Interviewer: The target is the bacterial HopJ type III effector protein: MTAETKDLTAFLTHINRALTEVEFEQTMAVIEHNYDYTPTAFKNGDTENEAGTNAGSCKIFAFAQLNNLSESTTLALFGKYYREDVLGNPEGDDHANIRNFIEYGWNGIKFDGQALTAKA

The starting nanobody, numbered sequentially along its chain, is: EVQLVESGGGVVQPGGSLRLSCAASGFTISTADLYWYRQAAGIERELIASILSRPIIDYVDSVKGRFTISRDNSENTMYLQMNSLRAEDTGLYYCTAFLGDRDSLLRRALDYWGQGTLVTVSS

Predicted complex (target, then binder):
């Protein structure tokens, strides 16, 4: 049950098998291995993210759009920030991008440009 | 102790319907993220439907419009209504749960995979 932690196809197969075992660091490593990142402004429901801020959220939402991931899979990519911090504290106000995505879903996400470009 | 028990599988003809149940004990499903997976012979298991504690519901494309995930908090049970069944839906169906766990006693339940319930679609 071993998969390359950085290979995109292996990662996507792995998360389908064990969604609750995905960690944020793993998600970041996969994105950085497979894509070139350009800081990009994006709107997420009521949250407006300027280019160069909230890079983790910027990368995850861009990655998930490029790979047509569901909302529930996209949330899992945040690892413990979703599973513990947000799910375990539903009345909190931390992690605005995660909480706004729960509220608005993909309909609330609008990028000003292309944050991730597949590596040549 | 935390348990998830699947039931409701059986043999059905193409175009038929089945309703699967996932009964939970030891935790309250209203505060959990809940999932259905299936595994066909010779294939890795796949996530097919999810219903999060915040009301996000997602399906894999192959079941959209045919399957409906739901939960009944008063019965502490999640359901999967499967309509318009096809031969390719044949497989072993599992439910899983993830709690937003600040309680170390519940962490192990989040990795639990039961025995599943078998669905066979045959003409």
């Amino acid at each position: 049950m071993t998969a390359e932690t950085k290979d995109l196809t292996a990662f996507l197969t792995h998360i389908n098998r064990a969604l609750t075992e995905v960690e944020f660091e793993q998600t970041m490593a996969v994105i950085e291995h497979n894509y070139d990142y350009t800081p990009t402004a994006f709107k997420n429901g009521d949250t407006e993210n300027e280019a160069g801020t909230n890079a983790g959220s910027c990368k995850i939402f861009a990655f998930a759009q490029l790979n047509n991931l569901s909302e529930s899979t996209t949330l899992a990519l945040f690892g413990k920030y979703y599973r513990e911090d947000v799910l375990g504290n539903p009345e909190g106000d931390d992690h605005a991008n995660i909480r706004n995505f729960i509220e608005y879903g993909w309909n609330g996400i609008k990028f000003d440009g292309q944050a991730l470009t597949a590596k040549a | 102790e935390v348990q998830l028990v699947e039931s409701g599988g059986g043999v059905v003809q193409p175009g038929g319907s089945l309703r699967l149940s996932c009964a939970a004990s030891g935790f309250t499903i209203s505060t959990a993220d809940l999932y259905w997976y299936r595994q066909a012979a010779g294939i890795e298991r796949e996530l097919i439907a999810s219903i999060l504690s915040r009301p996000i519901i997602d399906y894999v494309d192959s079941v959209k419009g045919r399957f409906t995930i739901s939960r009944d908090n008063s019965e502490n049970t999640m359901y999967l209504q499967m309509n318009s069944l096809r031969a390719e839906d044949t497989g072993l169906y599992y439910c899983t749960a993830f709690l937003g766990d600040r309680d170390s006693l519940l962490r192990r339940a989040l990795d639990y995979w039961g025995q599943g319930t078998l669905v066979t679609v045959s003409s």

Designer: None of these binders has been made or assayed, so structures and outcomes alike are predictions.

Interviewer: What happens on swapping the binder's isoleucine 56 to tyrosine?

Designer: Ile56, in CDR2, rests against the target's Ile102. The mutant scores below the starting design, which remains our reference, the best design so far. It has no reliable pose to give new contacts, but a large aromatic ring may fit poorly where two aliphatic side chains meet.

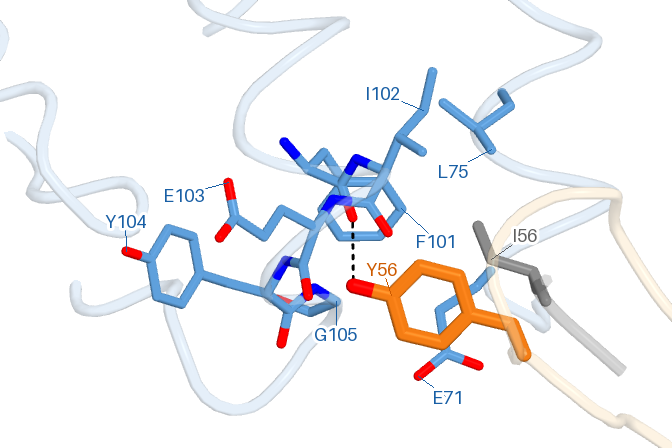
Isoleucine 56 to tyrosine, with the old side chain gray, the new one orange, and target residues, including Glu71 and Ile102, blue. Dashes in these pictures mark polar contacts in a single prediction; a bond that most other predictions lack is treated as absent in the text.

Interviewer: And aspartate 33 to isoleucine, with glycine 100 to histidine?

Designer: Asp33 in CDR1 hydrogen-bonds to the target's Tyr82 and touches its Leu87. Gly100 in CDR3 grazes target Arg83, Leu87 and Gly88. This mutant ranks worse, and its placement is uncertain. Isoleucine cannot make that hydrogen bond and histidine adds bulk, so either could be responsible.

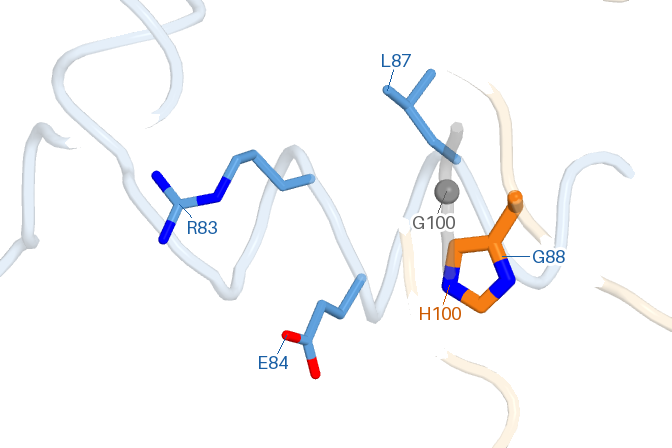
Glycine 100 to histidine, beside target Arg83, Glu84, Leu87 and Gly88.

Interviewer: What about glycine 100 to alanine, with aspartate 111 to glutamate?

Designer: Gly100 has only those glancing contacts, while Asp111, also in CDR3, sits near the like charge of target Glu21. The pair comes out ahead in the prediction and becomes the reference. Ala100 still just brushes the surface, but Glu111 lies against target Thr20 and hydrogen-bonds to it. The longer side chain plausibly reaches a partner while easing repulsion, though neither swap is assessed alone.

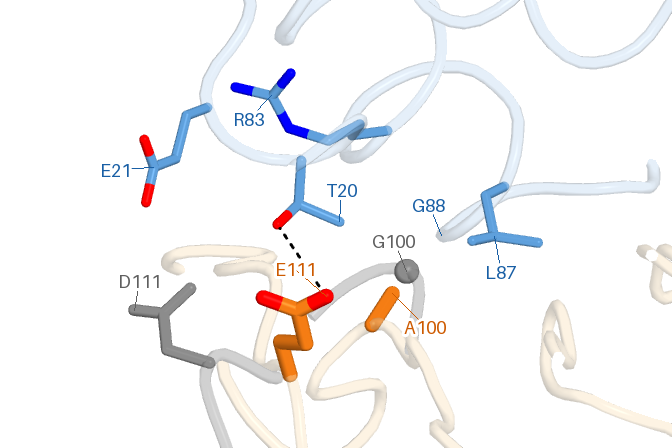
Glycine 100 to alanine and aspartate 111 to glutamate, with target Thr20, Glu21 and Leu87.

Interviewer: How does alanine 109 to serine fare?

Designer: This CDR3 alanine leans on target Arg83. The swap is predicted to stabilize the complex and is kept. Ser109 only skims target Glu84, so the contacts explain little, although a hydroxyl may suit these charged surroundings.

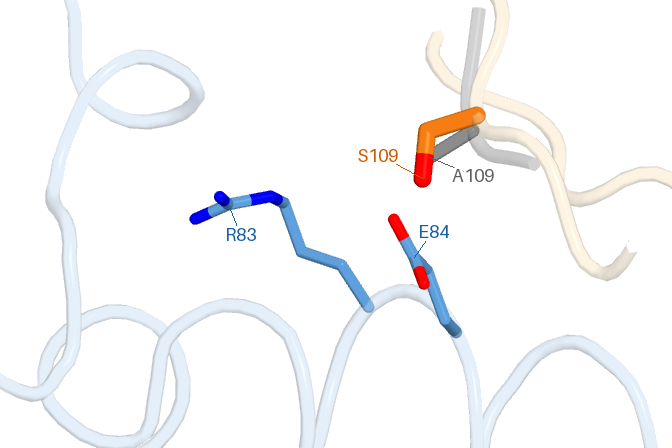
Alanine 109 to serine, near target Arg83 and Glu84.

Interviewer: Take leucine 52 to phenylalanine, plus aspartate 58 to asparagine.

Designer: Both CDR2 residues touch target Ser72. Asp58 hydrogen-bonds to that serine's side chain and backbone, touches target Ser70, and lies near the negative target Glu71. The mutant scores far below the reference and has no dependable pose. Any relief of repulsion may be outweighed by crowding from the ring or by weaker hydrogen bonds from a neutral amide.

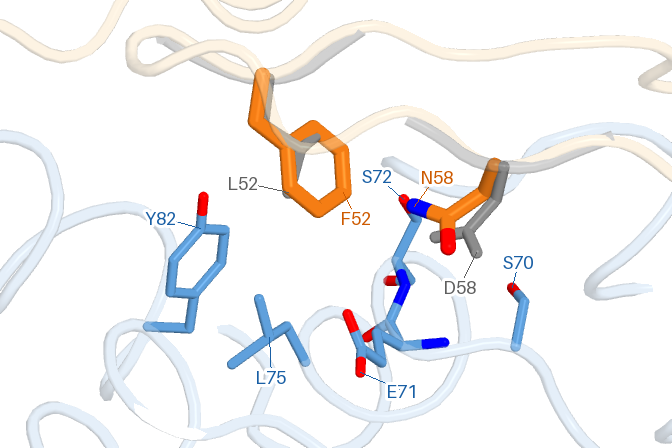
Leucine 52 to phenylalanine and aspartate 58 to asparagine, overlaid on the reference pose by target Ser70, Glu71 and Ser72.

Interviewer: And isoleucine 56 to histidine, with arginine 102 to isoleucine?

Designer: Ile56 now contacts the target's Glu71 and Ile102, while the binder's Arg102, in CDR3, lies against target Gly88 and Pro90. The pair is far inferior by the score, with no trustworthy placement. Position 56 may again be rejecting a ring, but losing the arginine could matter too.

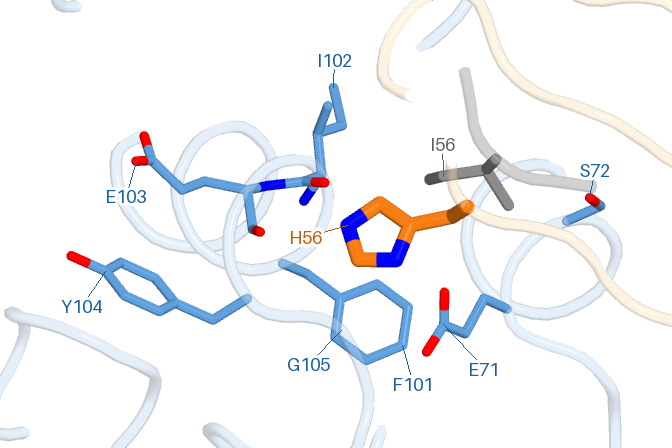
Isoleucine 56 to histidine, near target Glu71, Ser72 and Ile102.

Interviewer: What of tyrosine 35 to leucine and arginine 102 to leucine?

Designer: Tyr35 in CDR1 meets target Leu19, and Arg102 rests on target Gly88 and Pro90. This mutant ranks far worse, and its binding mode is unresolved. Leucine is shorter than either residue and may fail to reach their partners.

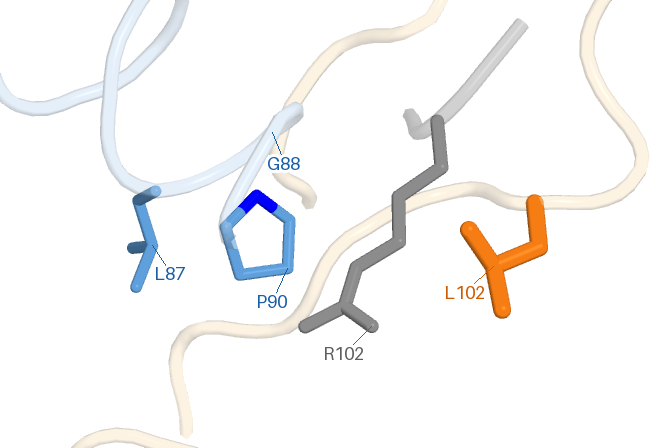
Arginine 102 to leucine, beside target Leu87, Gly88 and Pro90.

Interviewer: Suppose we change serine 50 to arginine and alanine 100 to asparagine.

Designer: Ser50 in CDR2 hydrogen-bonds to target Ser72, and Ala100 now sits against target Leu87. The swaps are predicted to destabilize the complex greatly. No clear pose emerges, but both enlarge small residues at the interface, so crowding is a reasonable guess.

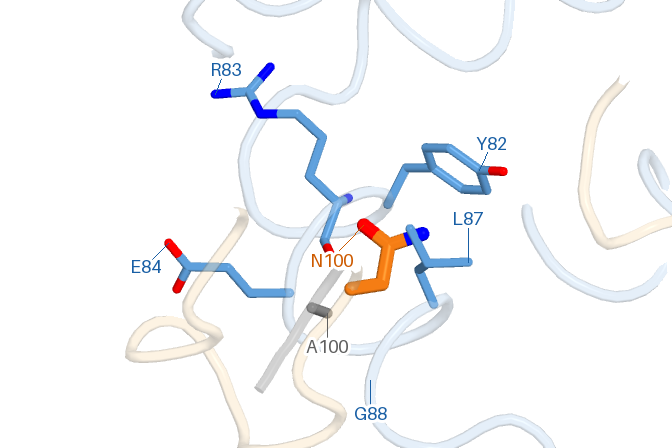
Alanine 100 to asparagine, overlaid on the reference pose near target Arg83, Leu87 and Gly88.

Interviewer: What does leucine 110 to threonine do?

Designer: Leu110 in CDR3 has no lasting contact with the target. The mutant scores above the reference and replaces it. Thr110 has no such contact either, but the binder's Tyr35 gains one with target Thr20. The effect may be indirect, with a smaller, more polar residue letting the loop settle differently.

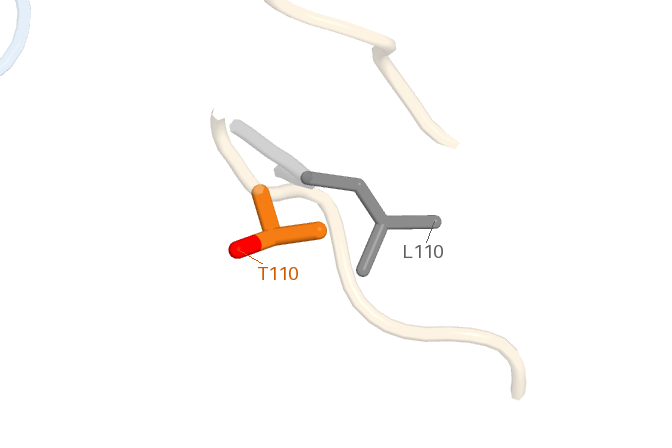
Leucine 110 to threonine, with no target residue close enough to draw.

Interviewer: And arginine 108 to lysine?

Designer: Arg108, in the same loop, also lacks a steady target partner. The mutant ranks about level, so the reference stays. Lysine finds no partner either, and keeping the positive charge probably leaves little changed.

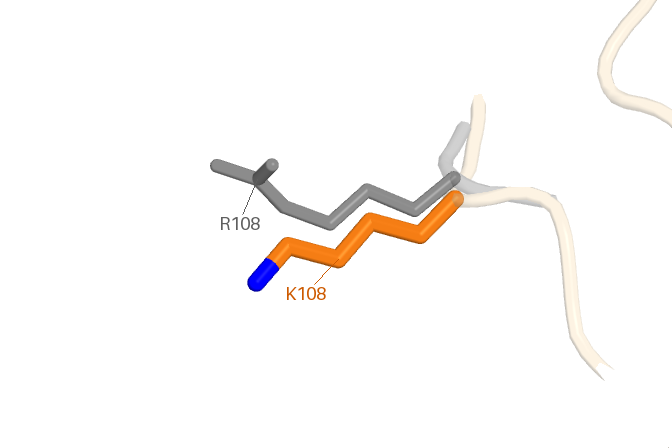
Arginine 108 to lysine, with no target residue in drawing range.

Interviewer: How about aspartate 33 to glycine, with phenylalanine 98 to leucine?

Designer: Asp33 touches target Tyr82 and Leu87, hydrogen-bonding to the tyrosine. Phe98 in CDR3 spans target Thr20, Arg83 and Leu87. The pair comes out behind in the prediction. Leu98 keeps those contacts, binder Arg54 gains a salt bridge to target Glu103, and binder Ser109 engages target Arg83 and Glu84. Gly33, however, loses steady contact, which probably outweighs those gains.

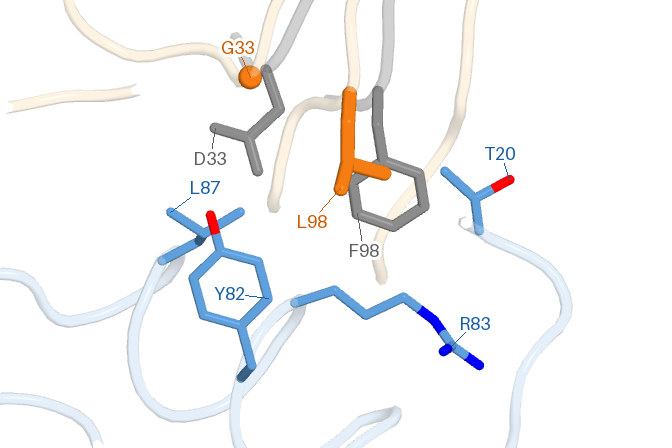
Phenylalanine 98 to leucine and aspartate 33 to glycine, with target Thr20, Tyr82, Arg83 and Leu87.

Interviewer: And aspartate 33 to asparagine, alone?

Designer: Starting from the same contacts with target Tyr82 and Leu87, this mutant scores far below the reference. Asn33 keeps the hydrogen bond but loses the packing against both, and binder Tyr35 parts from target Thr20. Since the shapes are so similar, the carboxylate itself seems to matter. The contacts don't explain why the glycine mutant suffers less.

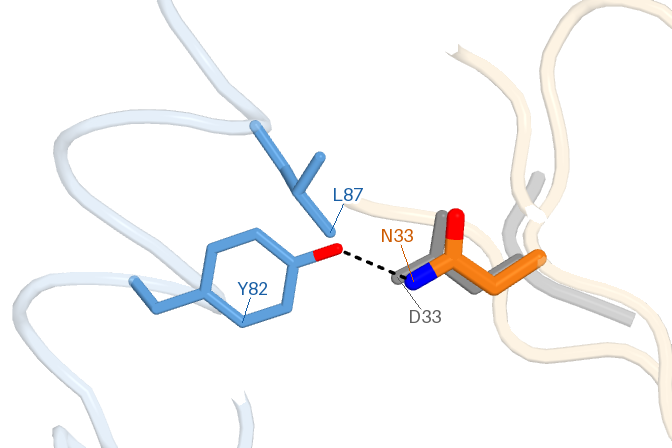
Aspartate 33 to asparagine, beside target Tyr82 and Leu87.

Interviewer: What about isoleucine 56 to asparagine, with aspartate 58 to asparagine?

Designer: Here Ile56 touches target Glu71, while Asp58 meets target Ser70 and hydrogen-bonds to Ser72. The mutant falls far behind in the prediction and cannot be placed reliably. Losing either the aliphatic surface or the charged hydrogen-bond acceptor could unsettle CDR2.

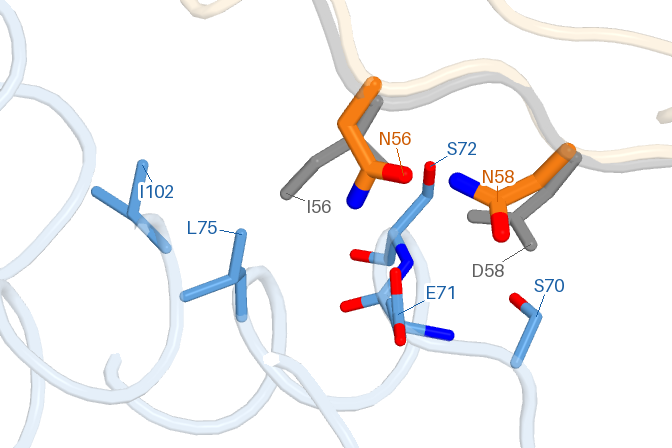
Aspartate 58 to asparagine and isoleucine 56 to asparagine, overlaid on the reference pose by target Ser70, Glu71, Ser72 and Ile102.

Interviewer: Consider aspartate 33 to tyrosine, with glutamate 111 to glutamine.

Designer: These acids hydrogen-bond to target Tyr82 and Thr20, respectively. The mutant ranks far worse, with no convincing pose. That fits a preference for aspartate at 33, though neutralizing Glu111 may contribute.

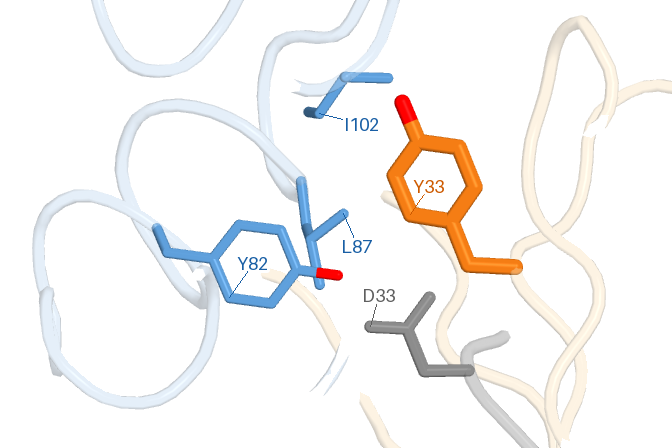
Aspartate 33 to tyrosine, near target Tyr82, Leu87 and Ile102.

Interviewer: And phenylalanine 98 to serine, with alanine 100 to isoleucine?

Designer: Both touch target Leu87, and Phe98 also reaches target Thr20 and Arg83. The mutant scores about the same as the reference and is not kept. Ser98 makes only faint contact, while Ile100 covers target Glu84, Leu87 and Gly88. Binder Ser109 engages target Arg83 and Glu84, but binder Tyr35 and Ser50 lose target Thr20 and Ser72, respectively. Added bulk at 100 may offset the bulk removed at 98.

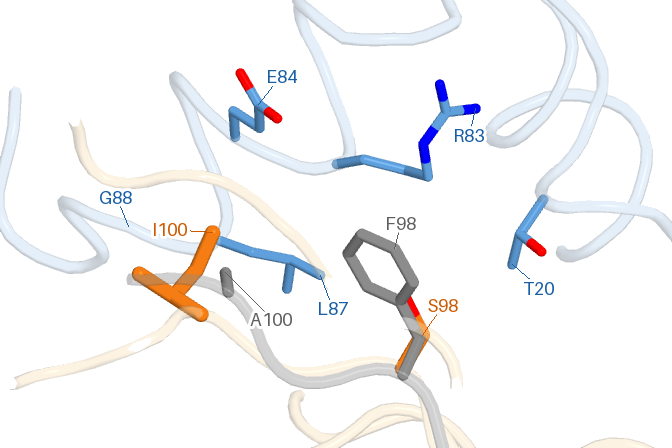
Alanine 100 to isoleucine and phenylalanine 98 to serine, with target Thr20, Arg83, Glu84 and Leu87.

Interviewer: How does phenylalanine 98 to leucine fare with aspartate 101 to asparagine?

Designer: Phe98 lies against target Thr20, Arg83 and Leu87, while Asp101 in CDR3 grazes target Gly88. This mutant is superior by the score and becomes the reference. Leu98 retains Thr20 and Leu87, and Asn101 still only brushes Gly88. Binder Ser109 now nestles against target Arg83 with a hydrogen bond, and its backbone bonds to target Glu84. Ser109 gains contacts whenever Phe98 shrinks, suggesting that it gets more room. Removing a negative charge near this acidic stretch of the target may also help, so neither swap gets sole credit.

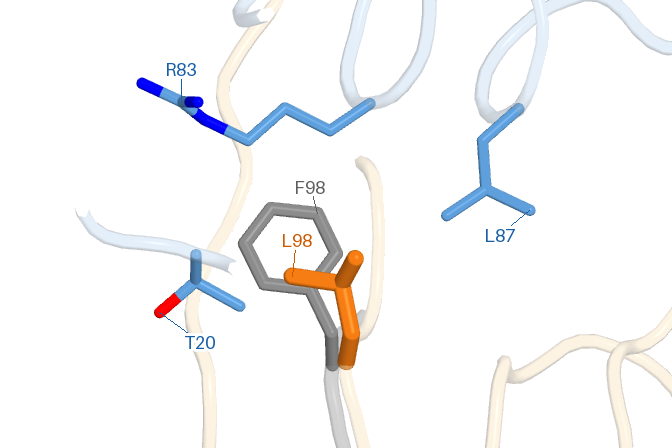
Phenylalanine 98 to leucine, beside target Thr20, Arg83 and Leu87.

Interviewer: Which design is best overall?

Designer: That one, carrying Leu98, Ala100, Asn101, Ser109, Thr110 and Glu111. It ranks far better than the start and has a confidently predicted interface. Its sequence is: EVQLVESGGGVVQPGGSLRLSCAASGFTISTADLYWYRQAAGIERELIASILSRPIIDYVDSVKGRFTISRDNSENTMYLQMNSLRAEDTGLYYCTALLANRDSLLRRSTEYWGQGTLVTVSS

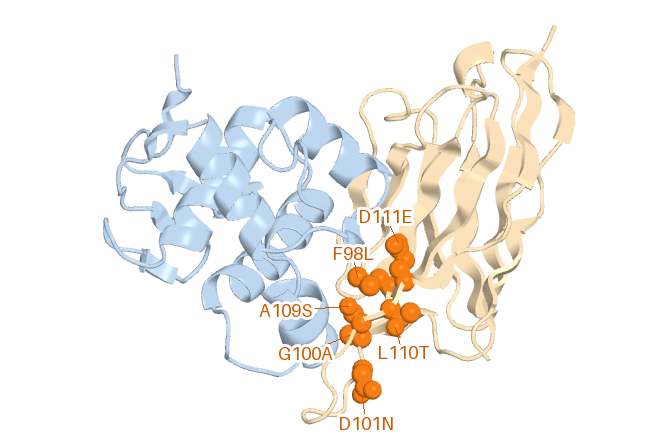
The whole final complex, with the target pale blue, the binder pale orange, and side chains that differ from the start as orange spheres.

Interviewer: So what does this target want from a binder?

Designer: The predictions most clearly favor aspartate at binder position 33, facing target Tyr82 and Leu87. In CDR2 they favor aliphatic Ile56 against target Glu71 and Ile102. Paired swaps suggest, less firmly, keeping binder Ser50, Leu52 and Asp58 around target Ser72, binder Tyr35 on target Leu19, and binder Arg102 along target Gly88 and Pro90. The binder's framework also meets the target from Asn16 to Leu19, including a salt bridge from its Glu44 to target Arg17, though no swap probes those framework contacts.

CDR3 is where the predicted gains lie. The favored combination has hydrophobic Leu98 and Ala100 against target Leu87, small polar Ser109 beside target Arg83 and Glu84, and a long acid at 111 reaching target Thr20, with neutral Asn101 and Thr110 at the margins. The predictions argue against replacing Asp33, even with its amide, against a ring at 56 and, more tentatively, against neutralizing Asp58 or adding bulk around target Ser72.